Substitutions in a nanobody against a Thermotogae flavin reductase domain protein

The target was the FMN-binding flavin reductase domain protein from Thermotogae: MDYEAMFKITYGMYVVTSETNGKKNGQIANVVFQVVAEPPTIAICINKQNLTHDFIQKSKVFGVSVLSQDTPLKLIGHFGFKSGRELDKFNDINHKIGVTGVPLLEDHCVANLEAKVVNAVDVGTHVVGYVKKVL

The starting nanobody, numbered sequentially along the chain: EVQLVESGGGLVQAGGSLRLFCAASGFKNSDYQDAWLRQAPGKRREWVALILSGGLRFYADSVKDRFTISRDNAKNTVSLQMNSLKPEDTAIYFCARKDDDGEELWGQGTQVTVSS

All structures here were computed, and every reported effect rests on a prediction about the interface rather than a measurement.

Bearing the L50R substitution in CDR2, the binder was predicted to bind less strongly. Neither version had a reliable pose, so no contact could explain the difference. The starting sequence remained the template.

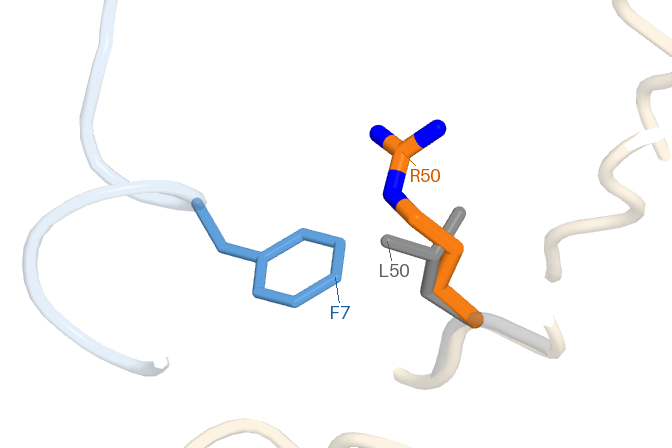
L50R near target F7, with the old binder laid onto the new pose, the old side chain in gray, the new one in orange and the target in blue. Here and below, any dashes link polar atoms that lie close in one sampled model; a bond that most other predictions lack is treated as absent in the text.

The G54L + D101E variant was predicted to engage the target far more strongly, and it became the template. A credible pose appeared, with binder L54 in CDR2 resting against target Y11, and binder E101 in CDR3 just grazing target Q49 and R85. Leucine gives an aromatic ring a nonpolar surface that glycine cannot, which may have helped, but the two substitutions were not tested separately.

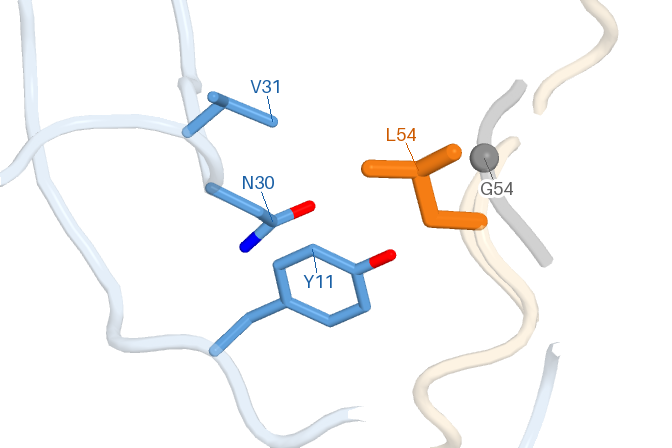
G54L with target Y11, N30 and V31.

In this binder, L50E + Y59K, both in CDR2, sharply reduced predicted binding. Binder L50 had packed against target L73 and F81, while Y59 only brushed target L73. The variant lost its reliable pose. Putting a carboxylate against that greasy patch was a plausible cause, though Y59K may have contributed.

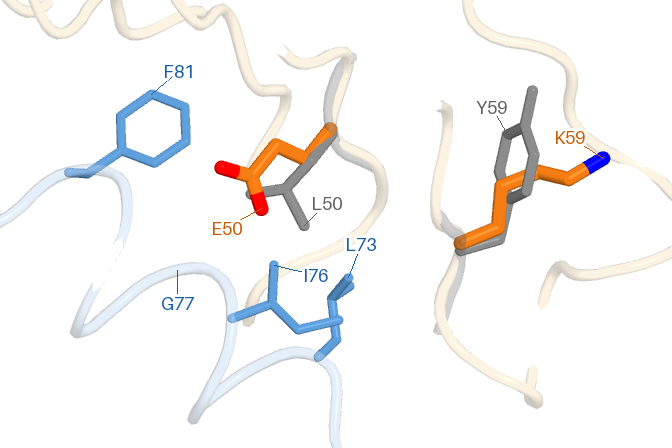
L50E + Y59K laid onto the earlier design's pose, with target L73, I76, G77 and F81.

The CDR2 pair L52G + L56M gave a large loss in predicted affinity, again leaving no dependable pose. In the template, binder L52 had lightly touched target M13, I28 and N30, and L56 had sat against target Y11 and N30. Glycine removes a side chain and methionine is more flexible than leucine, so either could have unsettled the loop.

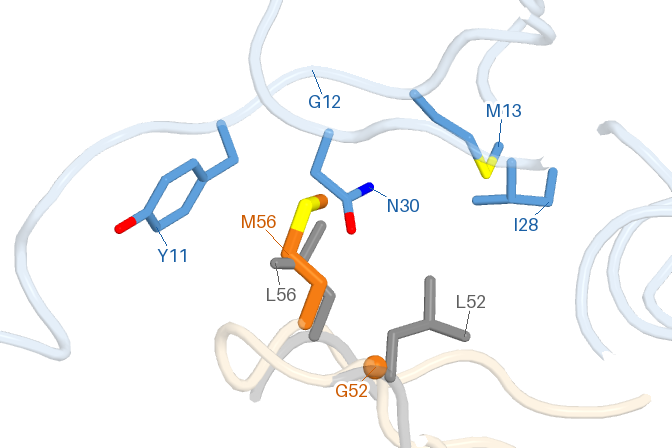
L52G + L56M with target Y11, G12, M13, I28 and N30.

With L52F + E104Y, the modelled hold on the target tightened, and both were carried into the template. Where leucine had made only glancing contact, binder F52 packed against target M13, I28 and I76, suggesting a hydrophobic hollow with room for a ring. In CDR3, position 104 traded a salt bridge with target K82 for packing on target F81. Both additions suited nonpolar surfaces, but their shares of the gain were unresolved.

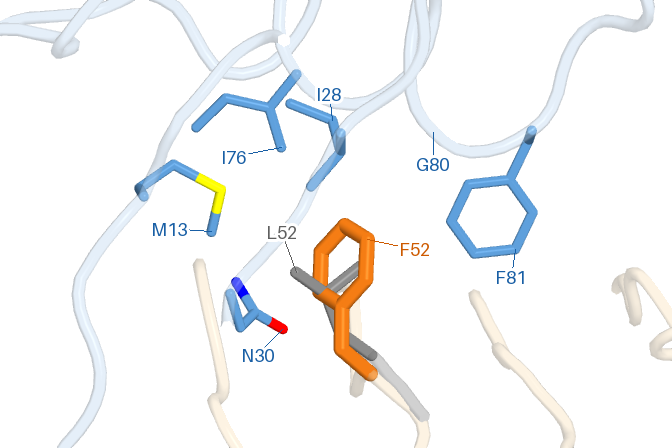
L52F with target M13, I28, N30, I76, G80 and F81.

The F58R variant, set against the template, was a stronger binder in the prediction and replaced it. This CDR2 residue lay against target M13 and I76 both before and after, so the contacts did not explain the gain. Arginine may have supplied enough packing with its hydrocarbon stem while leaving its charged tip in water.

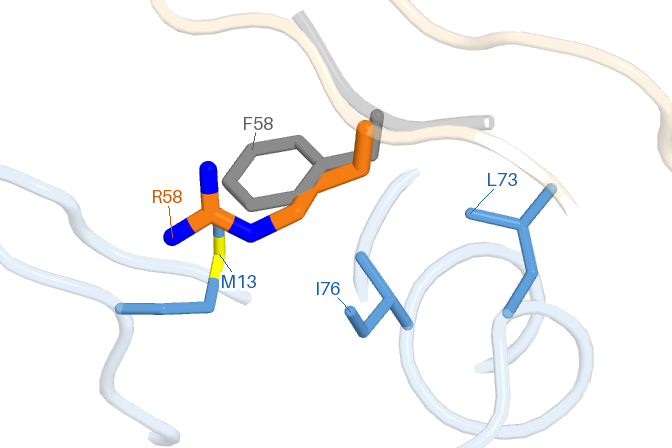
F58R with target M13, L73 and I76.

Carrying K28P + K98Y, the binder was expected to bind less strongly. Position 28 in CDR1 had no lasting target contact as either residue. In CDR3, binder K98 had packed on target F81, whereas Y98 spread across target G80, F81, K82 and S83 and hydrogen bonded to the backbone of the last two. Elsewhere, binder N29 lost its hydrogen bond to target Q49. The added contacts did not earn the variant a place as the template.

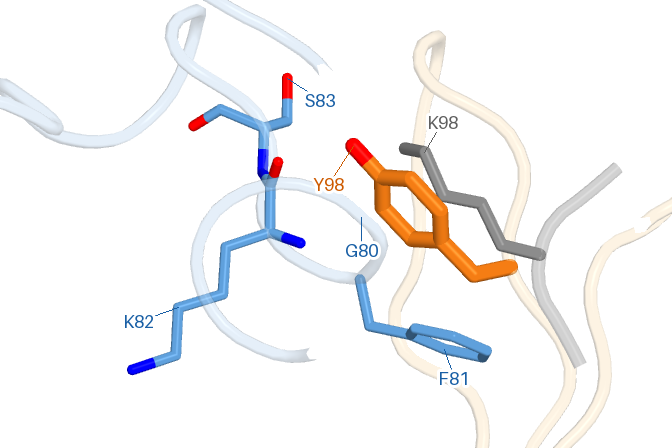
K98Y with target G80, F81, K82 and S83.

The D34H + K98Y variant engaged the target far less strongly than the template in the model. Position 34 in CDR1 only skimmed target F81 and position 98 packed on it, as before, and binder F52 now reached it too. The visible damage was in CDR1, where binder N29 lost its hydrogen bond to target Q49, and binder D31 lost those to target N47 and H126.

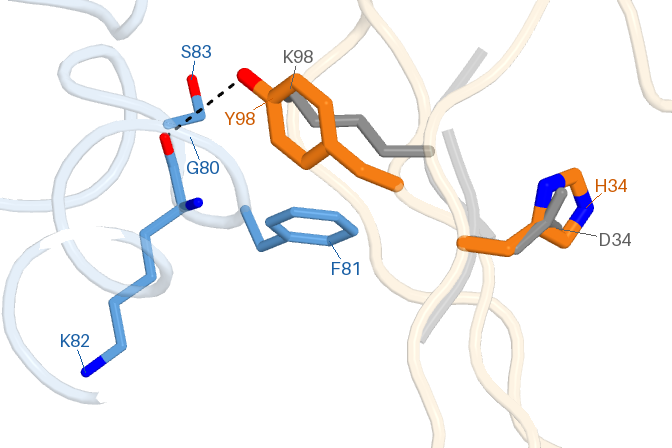
D34H + K98Y with target G80, F81, K82 and S83.

On its own, D34H greatly reduced predicted binding. Histidine grazed target F81 just as aspartate had, yet the same three CDR1 hydrogen bonds disappeared. This substitution was therefore enough for a large loss, and I would infer that D34 helped hold the loop in shape so that its neighbours could reach the target.

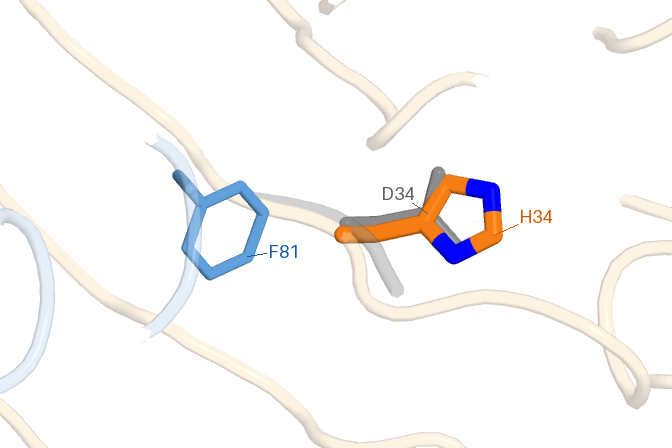
D34H with target F81.

For L54I + R58A, the result was a large drop in predicted affinity. Binder I54 kept the contact with target Y11 and added target N30. A58, however, gave up the packing on target M13 and I76 and only brushed target L73 and I76. Binder N29 and D31 also lost their hydrogen bonds to target Q49 and N47, and D31 its packing on target H126. Alanine was probably too short, although the branched isoleucine could also have shifted the fit.

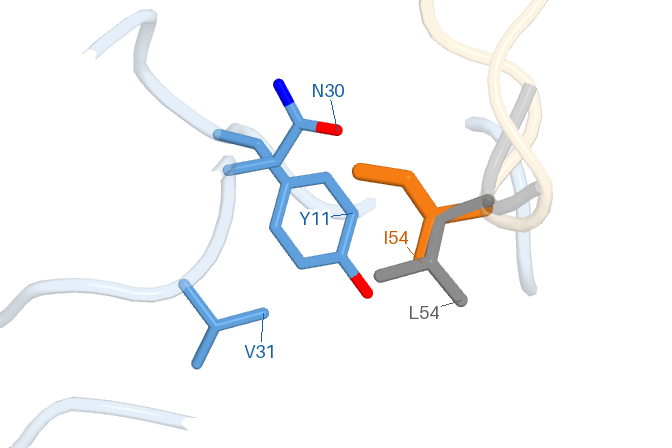
L54I with target Y11, N30 and V31.

With K28P alone, the computed hold on the target was essentially unchanged, and the template was kept. Neither lysine nor proline made steady contact with the target. The hydrogen bond from binder N29 to target Q49 vanished all the same, which suggested that this bond contributed little by itself.

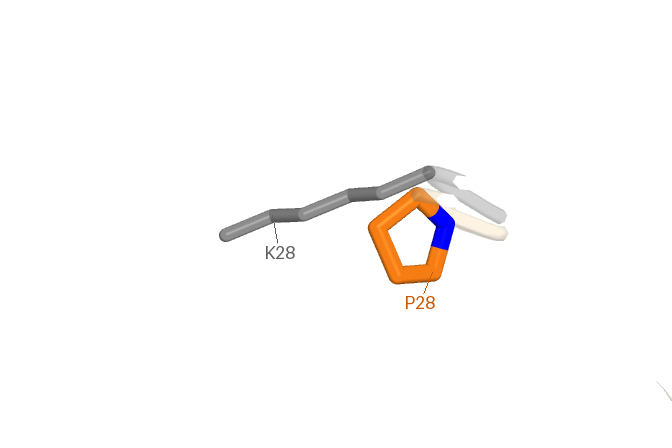
K28P, with no target residue close enough to be drawn.

The single K98Y variant was a weaker predicted binder than the template. Tyrosine kept the packing on target F81 and added target K82, while binder framework residue W47 gained contact with target K74. The N29 bond to target Q49 was lost, but K28P had shed it harmlessly, so the contacts left this decline unexplained. The result did point to K98Y as the likely liability in K28P + K98Y.

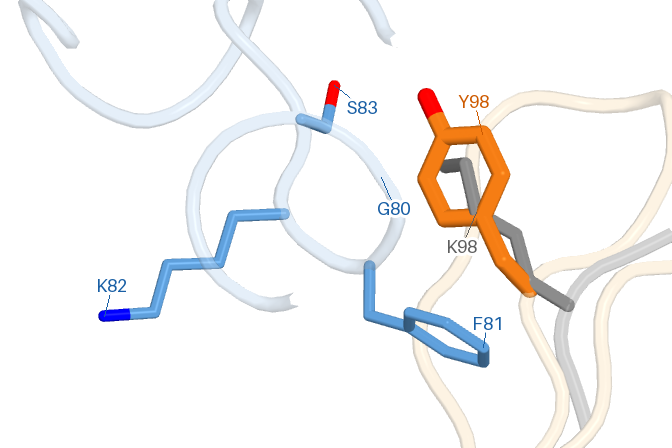
K98Y with target G80, F81, K82 and S83.

Bearing L54E + Y104S, the binder was predicted to bind less strongly. Binder E54 lay against target Y11 and V31, placing a charge beside largely nonpolar side chains. S104 replaced the ring's packing on target F81 with a hydrogen bond to that residue's backbone. Binder F52 gained target N30, but N29 lost its bond to target Q49 and D31 its packing on target H126. Either exchange of packing surface for polarity could have been costly.

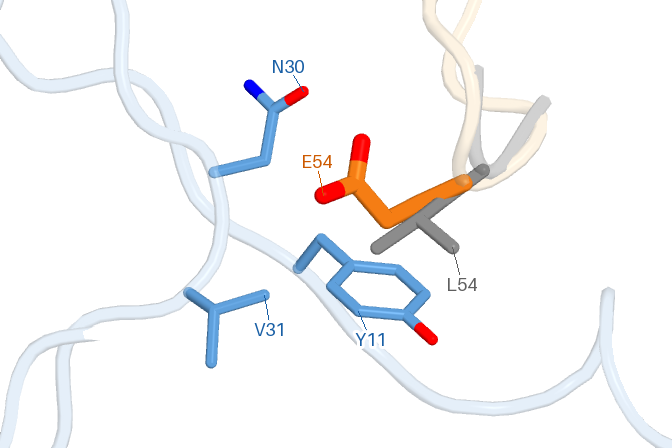
L54E with target Y11, N30 and V31.

The L50F + R58Q variant was modelled as engaging the target less strongly than the template. Binder F50 kept leucine's contacts with target L73, I76 and F81 and added target G77, while Q58 still packed on target M13 and I76. Binder D31 no longer packed on target H126. The ring may have crowded the helix, or glutamine may have been a poorer substitute for arginine, but the contacts could not distinguish these.

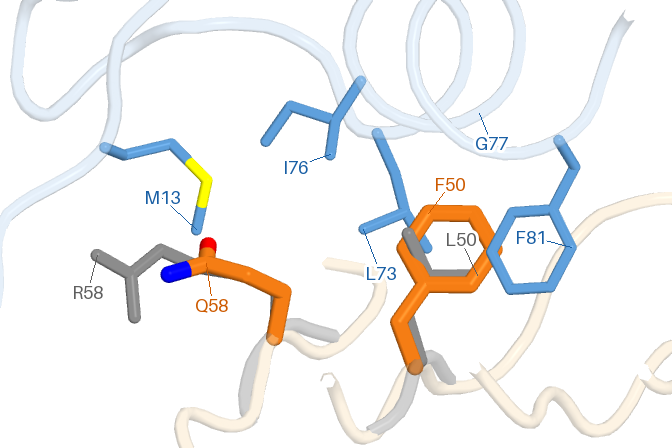
L50F + R58Q with target M13, L73, I76, G77 and F81.

In this binder, L50G + Y104S cut predicted binding severely. Of leucine's contacts with target L73, I76 and F81, glycine retained only a faint touch on L73, and S104 again swapped packing on target F81 for a backbone hydrogen bond. Binder F52 lost target I28 and gained F81, while N29 and D31 lost their bonds to target Q49 and N47. Stripping two side chains from around F81 probably hollowed out the interface.

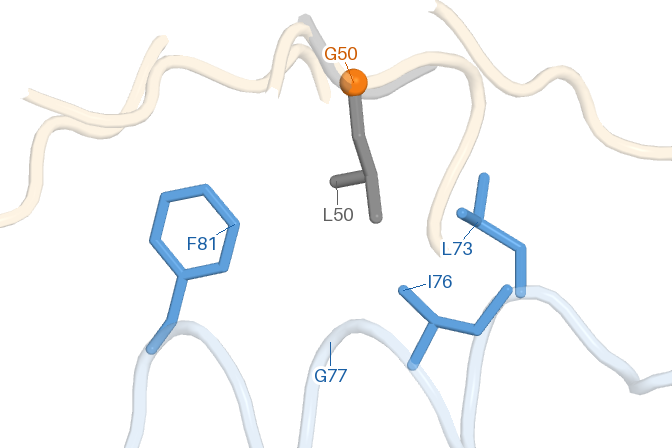
L50G with target L73, I76, G77 and F81.

The best design overall was the template carrying L52F + G54L + F58R + D101E + E104Y, which had a confidently modelled interface and far stronger predicted binding than the start: EVQLVESGGGLVQAGGSLRLFCAASGFKNSDYQDAWLRQAPGKRREWVALIFSLGLRRYADSVKDRFTISRDNAKNTVSLQMNSLKPEDTAIYFCARKDDEGEYLWGQGTQVTVSS

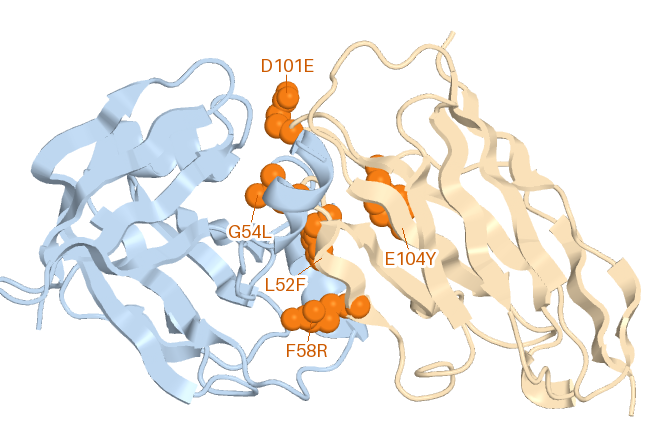
The whole final complex, with the target in pale blue, the binder in pale orange and side chains that differ from the start as orange spheres.

The predictions favored a binder that covered the target's hydrophobic helical patch at L73, I76, G77 and F81. Target F81 was surrounded by binder Q33, A35, W47, L50, K98 and Y104, with Q33 also bonding to the backbone of target G80. Next to that patch, CDR2 did best with an aromatic F52 against target M13, I28 and I76, a long R58 over M13 and I76, and leucines at 54 and 56 against Y11 and M13. CDR1 supplied the polar contacts, notably binder D31 with target N47 and H126, apparently supported by D34, while position 28 tolerated proline.

The predictions argued most directly against histidine at binder position 34, tyrosine at 98 and arginine at 50. With less certainty, because these came in pairs, they also disfavored other replacements for L50, charge at 54, and small side chains at 52, 58 or 104. They favored well-fitted nonpolar packing with the D31 hydrogen bonds intact over simply adding contacts.